# Substitutions in a minibinder against a YdeI/OmpD-associated protein

The target is the Bacteroidota protein annotated "Bacteriocin-protection, YdeI or OmpD-Associated".

Target sequence: MEGYFKDKQIVRQLEKSKGGYFFLIINSETVEQLTRKKQTRLICRLDGKISFQCGLNHYGDGNFFIIISSKNMKAINKNDGDLIYFEISEDPNPLGAEIPETVQILLEQDAVLKEKFDLLTDGKKRSILFQVNKIKDIDKQVIKTIGLINNPNMGRPKKL

Starting binder sequence: KSLAEAIKELFDDMLMAPGGAEDQEEYFDEQFDEIVDENSDLSEEEKEEKYEEVAEEFYQLKRELIKQIA

Predicted structure:
């Protein structure tokens, strides 16, 4: 297997009172065709039109699903109950997250900061990027980026 | 913003993040305390209770997603 798969699936939407998330069910047989572990980061392409980074959500009984954003559903003009053609490949980007321009500039201009960032786990890197992306004020983005790289959030120990 | 709104944003981030369930759990464990500290005045004991409560809420959200397959 080359870590690539395509198929079709009916998209479903969770009741709006319960979050309204769109999801595609991915059969266990499909997942076993991937070359990496089931927790591999993926790229999903819908109807040959849009692509997004995603992962498999497992729920205890061999069933898997991916979540599709409302933005992406609008982009392909689809809704609950519609048939969607999808392609899944393994994501070559180890972070799976977009790096804000402020962070790019800081890392290009400061080799010590870059070295510290590069030594972080991918999880810590993603957390930093998500937090900085929520800040609109550029000066606060700079302060947050530097602070988080120098003193990364340790968080709670991973549960079993 | 309220703690409830911050928790909802956390769930959205977890569900939309690249990766899968393992990455979601890592992100939750990494972010939970900071989110609570920034958006509430909960004590450490209250945060422990809230952690278990919110983790269960996310678990039930994922169960609801699965149930709509049938």
């Amino acid at each position: 297997m080359e870590g690539y798969f395509k198929d079709k699936q009916i998209v479903r939407q969770l009741e709006k009172s319960k979050g309204g998330y769109f999801f595609l069910i991915i059969n266990s047989e499909t997942v076993e065709q991937l070359t990496r572990k089931k927790q591999t980061r993926l790229i999903c392409r819908l109807d040959g039109k849009i692509s997004f980074q995603c992962g498999l959500n497992h729920y205890g009984d061999g069933n898997f699903f991916i979540i599709i954003s409302s933005k992406n559903m609008k982009a392909i003009n689809k809704n609950d109950g519609d048939l969607i053609y999808f392609e899944i490949s393994e994501d070559p980007n180890p972070l799976g997250a977009e790096i804000p321009e402020t962070v790019q500039i800081l890392l290009e201009q400061d080799a010590v900061l870059k070295e510290k960032f590069d030594l972080l786990t991918d999880g810590k890197k993603r957390s930093i990027l998500f937090q900085v992306n929520k800040i609109k004020d550029i000066d606060k983005q700079v302060i947050k980026t530097i602070g988080l790289i120098n003193n990364p959030n340790m968080g709670r120990p991973k549960k079993l | 913003k309220s703690l409830a709104e911050a928790i909802k944003e956390l769930f959205d981030d977890m569900l939309m993040a690249p990766g899968g369930a393992e990455d979601q759990e890592e992100y939750f464990d990494e972010q939970f305390d900071e989110i609570v500290d920034e958006n509430s005045d909960l004590s450490e004991e209250e945060k422990e209770e809230k952690y278990e409560e919110v983790a269960e809420e996310f678990y039930q959200l994922k169960r609801e997603l699965i149930k709509q397959i049938a």

All structures and outcomes below are computed predictions, and none has been tested experimentally.

Round 1. L65→I alters a residue in the binder's third helix that rests against target L14, F23 and F65. The variant is predicted to bind much more tightly than the starting design and becomes the parent. Isoleucine keeps the same partners. Elsewhere, hydrogen bonds form from the binder's L15 backbone to target N57 and from binder K62 to the target H58 backbone, while binder D23 loses its salt bridge to target R41. The β-branched side chain may fit this hydrophobic patch better and let neighbouring regions settle.

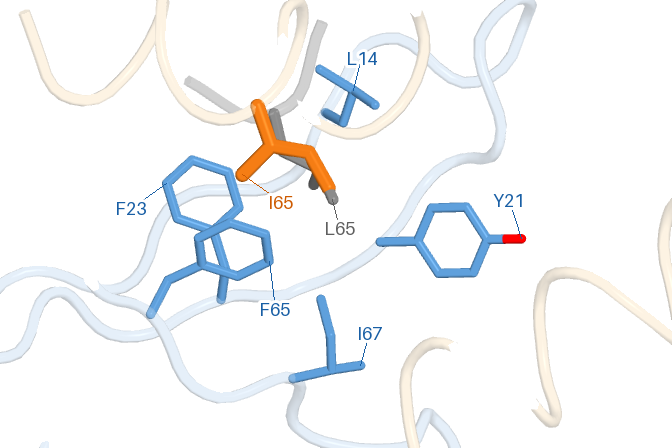
L65→I near target L14, F23 and F65, with the old side chain gray, the new one orange and target residues blue. Dashes in these pictures mark polar contacts in a single prediction; the text counts only contacts that most of the models share.

Round 2. A21→Q lengthens a helix 2 residue that touches target H58 and shares a backbone hydrogen bond with target L56. Predicted binding is weaker, so the parent is retained. Glutamine hydrogen-bonds to H58, but the bond to L56 disappears, suggesting that the longer side chain is hard to accommodate where the two backbones meet.

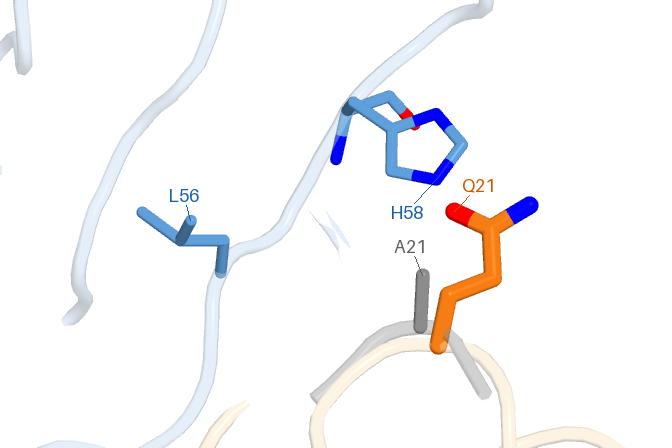
A21→Q beside target L56 and H58.

Round 3. A55→L enlarges a helix 3 residue that has no persistent contact with the target. This design is predicted to bind more tightly and becomes the parent, now carrying both I65 and L55. Leucine also lacks a steady target partner, although binder P18 now meets target Q53 and binder R63 hydrogen-bonds to target Y59. The benefit is presumably indirect, perhaps through better packing within the binder.

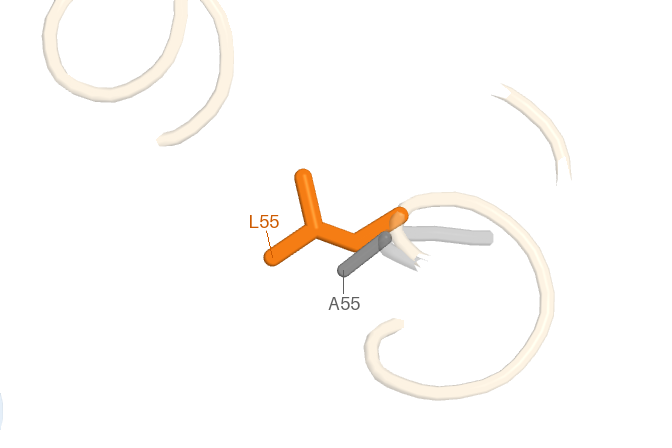
A55→L, with no target residue near enough to be drawn.

Round 4. I66→K puts a charge on a helix 3 residue lying against target Y59, D61, N63 and F65. The variant is expected to bind more weakly and is set aside. Lysine forms a salt bridge with D61 but gives up the other partners. An ion pair apparently does not repay the lost nonpolar packing.

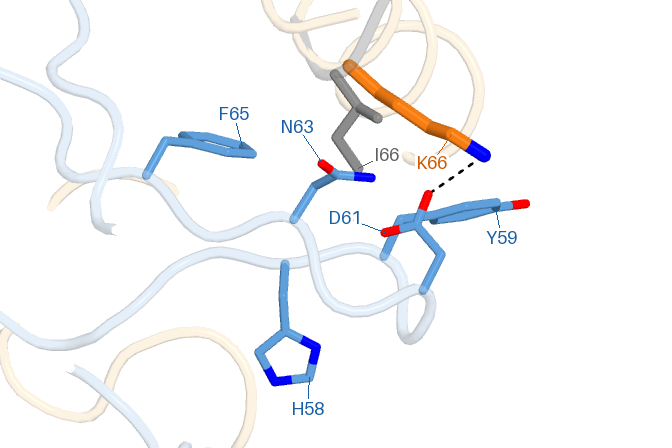
I66→K among target Y59, D61, N63 and F65.

Round 5. Q68→D changes a residue near the end of helix 3 that contacts target F23 and has a backbone hydrogen bond with target R12. The prediction is for weaker binding, and Q68 stays. Aspartate still touches F23, but a salt bridge to R12 replaces the hydrogen bond. The shorter side chain may pair with the arginine only in a less favourable geometry.

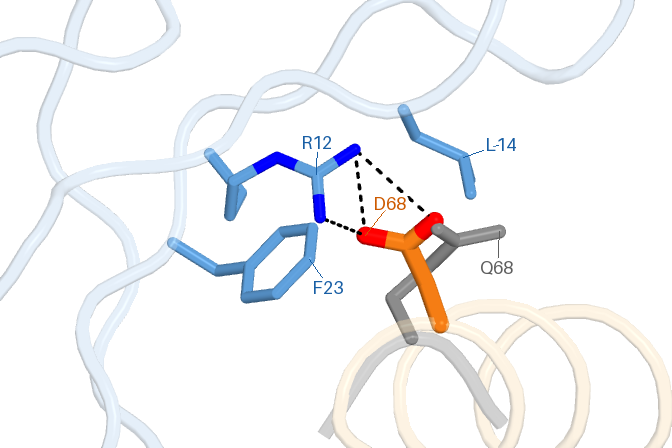
Q68→D with target R12, L14 and F23.

Round 6. P18→F lies in the loop after helix 1, where proline nestles among target Q53, C54, G96 and F130 and makes a backbone hydrogen bond with target G55. The design is modelled to bind more weakly and is not kept. Phenylalanine lies instead against target R126, S127 and F130. The G55 bond is lost, as is that between binder A21 and target L56, so the ring probably does not fit the proline's site and displaces the loop.

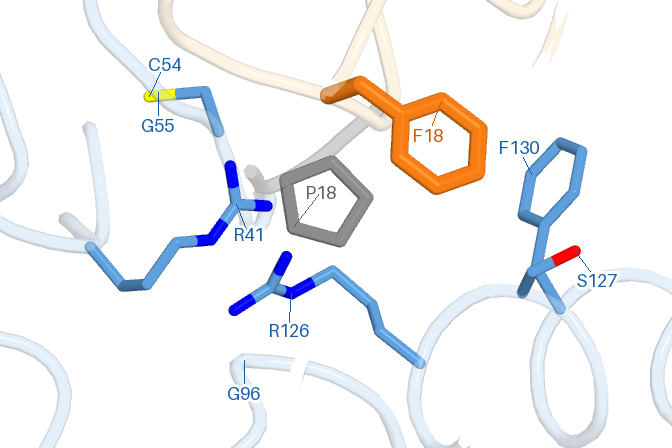
P18→F amid target C54, G55, G96, R126, S127 and F130.

Round 7. D13→N neutralises a helix 1 residue that touches target F130 and forms a salt bridge with target K134. Predicted binding is essentially unchanged, and the parent stands. Asparagine keeps both neighbours and hydrogen-bonds to K134, which suggests that a neutral polar group suffices here.

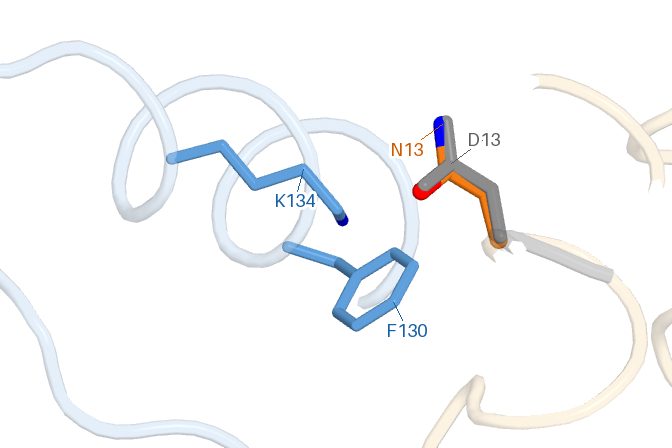
D13→N next to target F130 and K134.

Round 8. K8→I replaces a helix 1 lysine that contacts target G19 and hydrogen-bonds to target Y21. The variant is predicted to bind about as tightly as the parent, which is retained. Isoleucine only grazes Y21, so the lysine's contacts appear to contribute little.

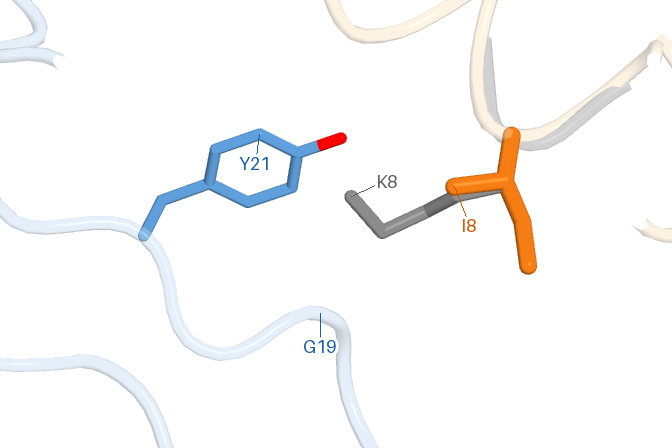
K8→I near target G19 and Y21.

Round 9. K8→N puts a short polar side chain in place of the same lysine, beside target G19 and Y21. Computed binding again stays level, and K8 remains. Asparagine makes only marginal contact with Y21, and binder E34 loses its salt bridge to target K144. Tolerance of such different replacements implies that position 8 is permissive.

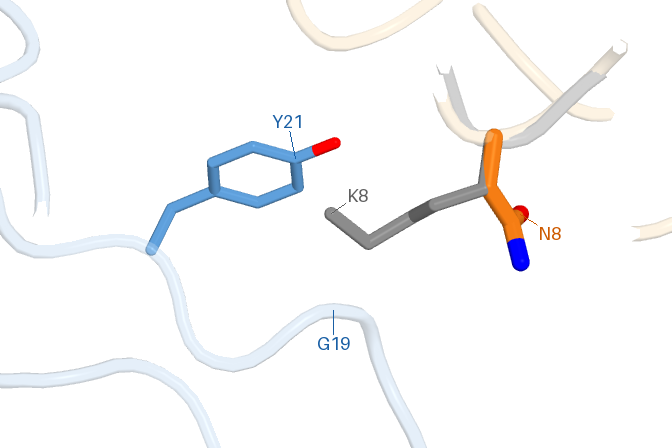
K8→N near target G19 and Y21.

Round 10. P18→W exchanges the loop proline, seated against target Q53, C54, G96 and F130, for tryptophan. The result is predicted to bind more weakly, so proline is kept. The indole lies against target R126 and S127. Backbone bonds from binder positions 18 and 21 to target G55 and L56 are lost, although binder G20 now pairs with L56. As with phenylalanine, bulk seems to force a poorer loop arrangement.

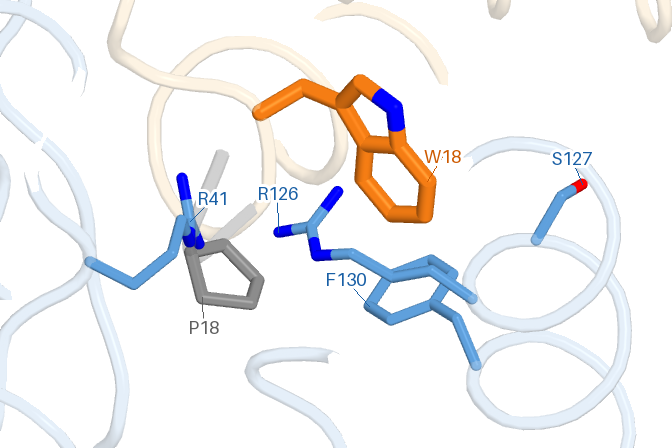
P18→W with target R41, R126, S127 and F130, the old binder superimposed on the new pose.

Round 11. L15→Q alters a helix 1 residue that sits against target Y21 and I67 and whose backbone hydrogen-bonds to target N57. Binding is predicted to be much weaker, and the substitution is dropped. Glutamine still touches Y21 and I67, but the N57 bond goes, along with contacts from binder K8 and D12 to Y21. A polar amide probably suits this hydrophobic surface poorly and unsettles the helix's placement.

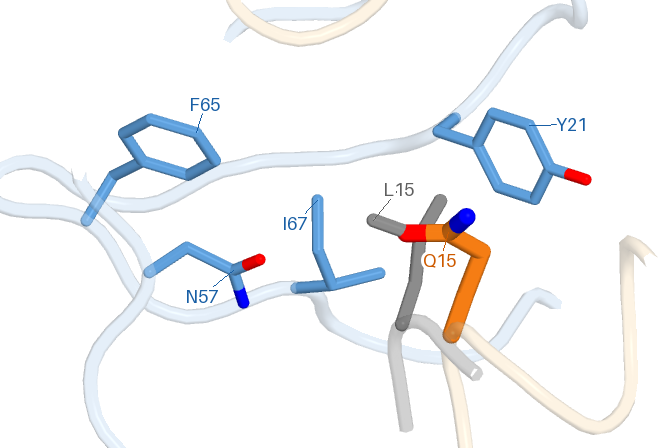
L15→Q among target Y21, N57, F65 and I67.

Round 12. K47→R conserves the charge of a helix 3 residue that just brushes target R156. No appreciable change in binding is predicted, and the parent is kept. Arginine is similarly peripheral, which likely explains the indifference.

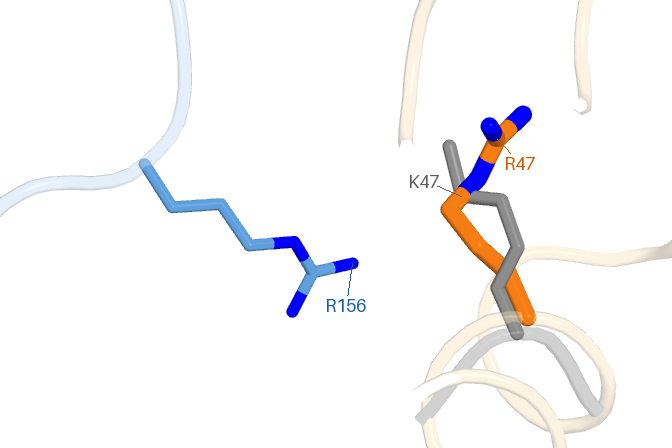
K47→R near target R156.

Round 13. F32→S swaps a helix 2 aromatic ring, which lies against target R156, for a small hydroxyl side chain. The variant is computed to bind much more weakly and is discarded. Serine hardly reaches R156, and binder A17 and P18 lose contact with target F130 and G96, respectively. The ring may both provide a platform for the arginine and support the binder's own shape.

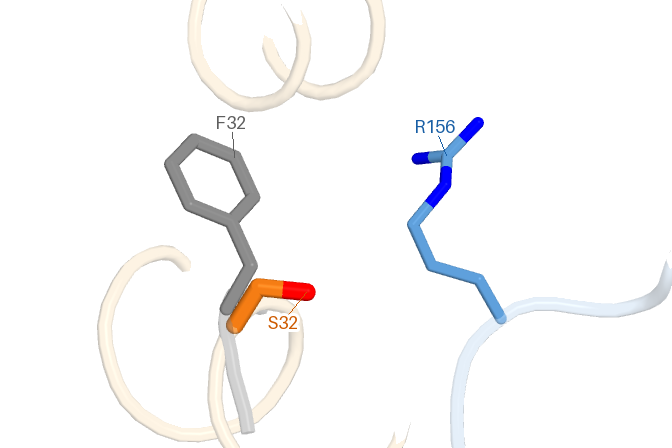
F32→S beside target R156.

Round 14. Q68→E places an acid at the glutamine that contacts target F23 and has a backbone hydrogen bond with target R12. Predicted binding is comparable to the parent's, so Q68 is retained. Glutamate preserves both interactions and adds a salt bridge to R12, while binder Y51 and E52 lose contact with target K159. Comparison with aspartate suggests that length matters more than charge here.

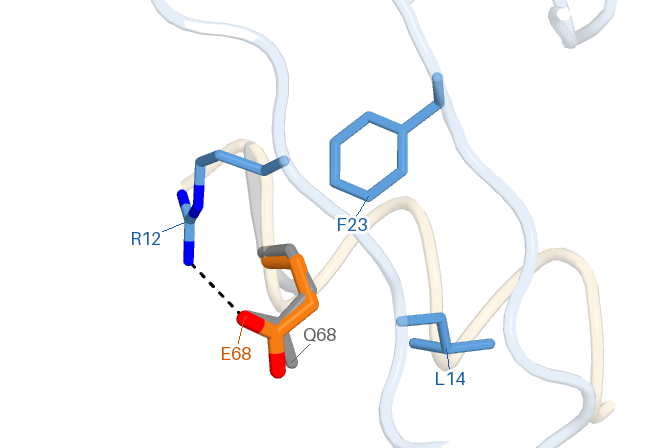
Q68→E with target R12, L14 and F23.

Round 15. M16→H changes the end of helix 1, where methionine meets target I67 and S69. This design is expected to bind more weakly and is not carried forward. Histidine has the same partners, so the local contacts do not explain the result. A rigid, polar ring may simply cover I67 less well than flexible methionine.

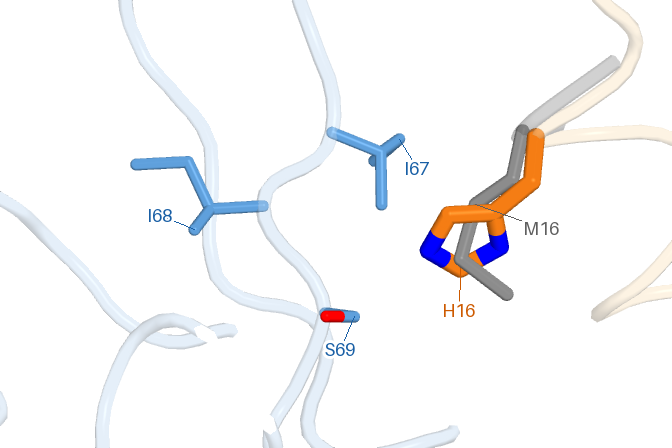
M16→H alongside target I67, I68 and S69.

Round 16. I69→R introduces a long, charged side chain near the binder's C-terminus, where isoleucine contacts target I25, N63 and F65. Much weaker binding is predicted, and I69 stays. Of these partners, arginine keeps only I25. As at position 66, this largely hydrophobic surface appears to prefer a compact nonpolar residue.

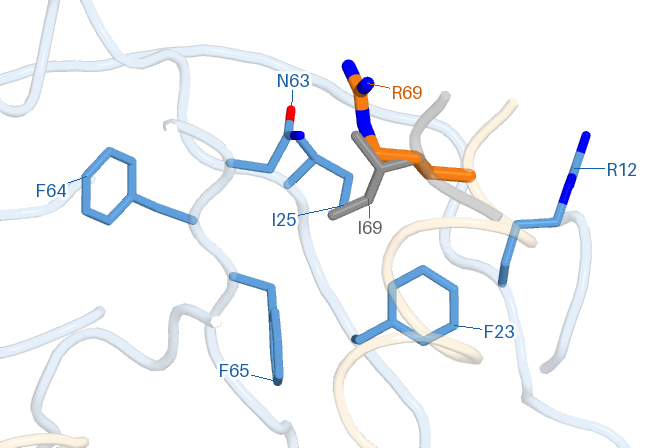
I69→R among target F23, I25, N63 and F65.

Round 17. A21→Y adds an aromatic ring to the alanine that touches target H58 and pairs with the target L56 backbone. The variant is predicted to bind more weakly, leaving the parent in place. Tyrosine maintains both interactions, but neighbouring binder E22 loses its hydrogen bond to H58. Crowding around the histidine is a plausible cause.

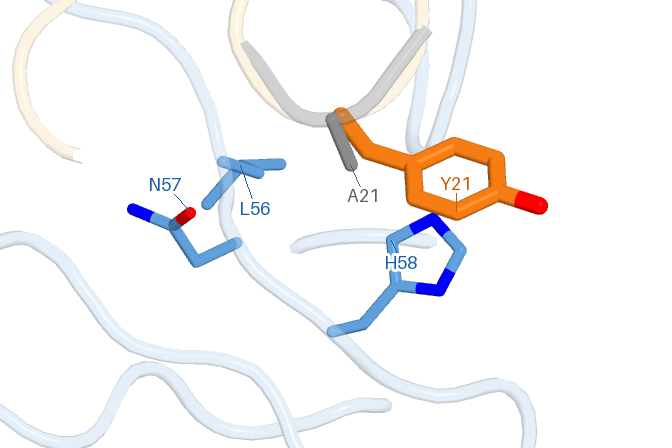
A21→Y beside target L56, N57 and H58.

Round 18. A21→E brings a negative charge to the same alanine site against target L56 and H58. Modelled binding is much weaker, and alanine is kept. Glutamate retains both contacts and adds a hydrogen bond to the H58 backbone, yet binder L15 loses its bond to target N57 and binder P18 parts from target G96. All three larger residues seem to disturb this close fit, and confining a charge may add a further cost.

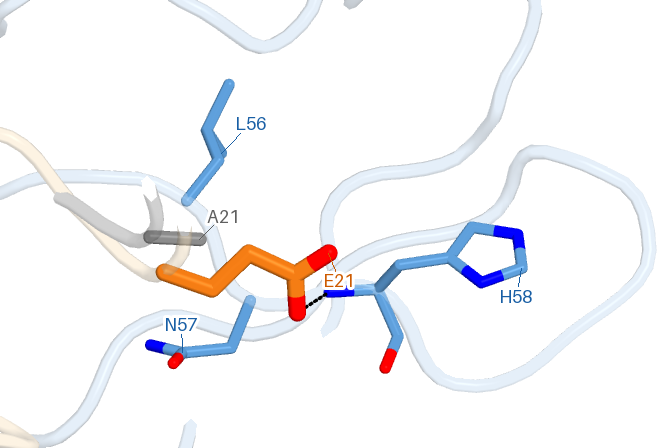
A21→E beside target L56, N57 and H58.

Round 19. D33→W replaces a helix 2 aspartate that lies against target R156 and forms a salt bridge with it. The variant is predicted to bind about as tightly as the parent and is not adopted. Tryptophan contacts target G155 and R156. The arginine loses its interactions with binder D29, F32 and E48 but gains salt bridges to binder D37 and E44, so one arrangement apparently compensates for the other.

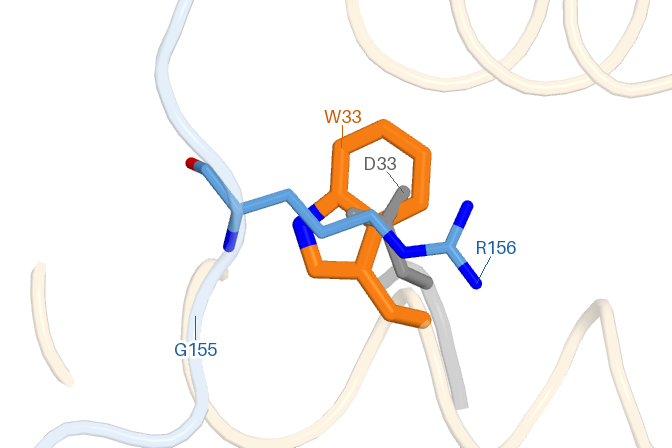
D33→W with target G155 and R156.

The best design overall is the parent from round 3, which carries L65→I and A55→L and is predicted to bind much more tightly than the starting design.

Final binder sequence: KSLAEAIKELFDDMLMAPGGAEDQEEYFDEQFDEIVDENSDLSEEEKEEKYEEVLEEFYQLKREIIKQIA

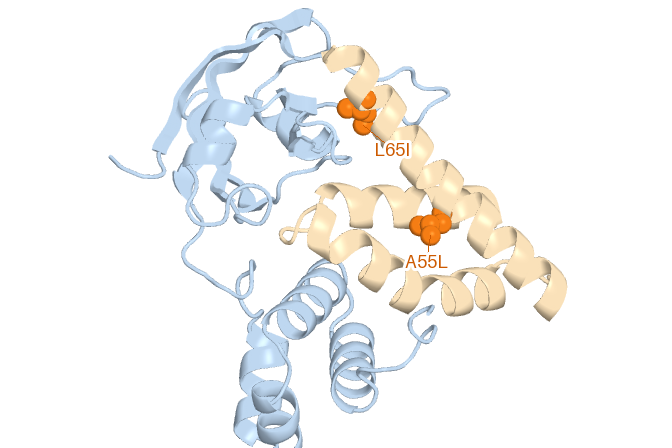
The final complex, with the target pale blue, the binder pale orange and the side chains that differ from the start shown as orange spheres.

The predictions favour nonpolar side chains over the target's hydrophobic surface of L14, Y21, F23, I25, F65 and I67. Among the residues compared, isoleucine does best at binder positions 65, 66 and 69, leucine at 15 and methionine at 16. They also favour compact residues, binder P18 and A21, where the backbone pairs with target G55 and L56. Phenylalanine is preferred to serine at binder position 32, beside target R156, and leucine to alanine at 55, both possibly in part because they support the binder's fold.

Binder positions 8, 13, 33 and 47 tolerate the substitutions tried, and position 68 accepts glutamine or glutamate more readily than the shorter aspartate. The predictions argue against adding bulk at 18 or 21, shrinking 32 to a small polar residue, or placing polar or charged groups at 15, 16, 66 or 69, even where the replacement offers a new hydrogen bond or salt bridge.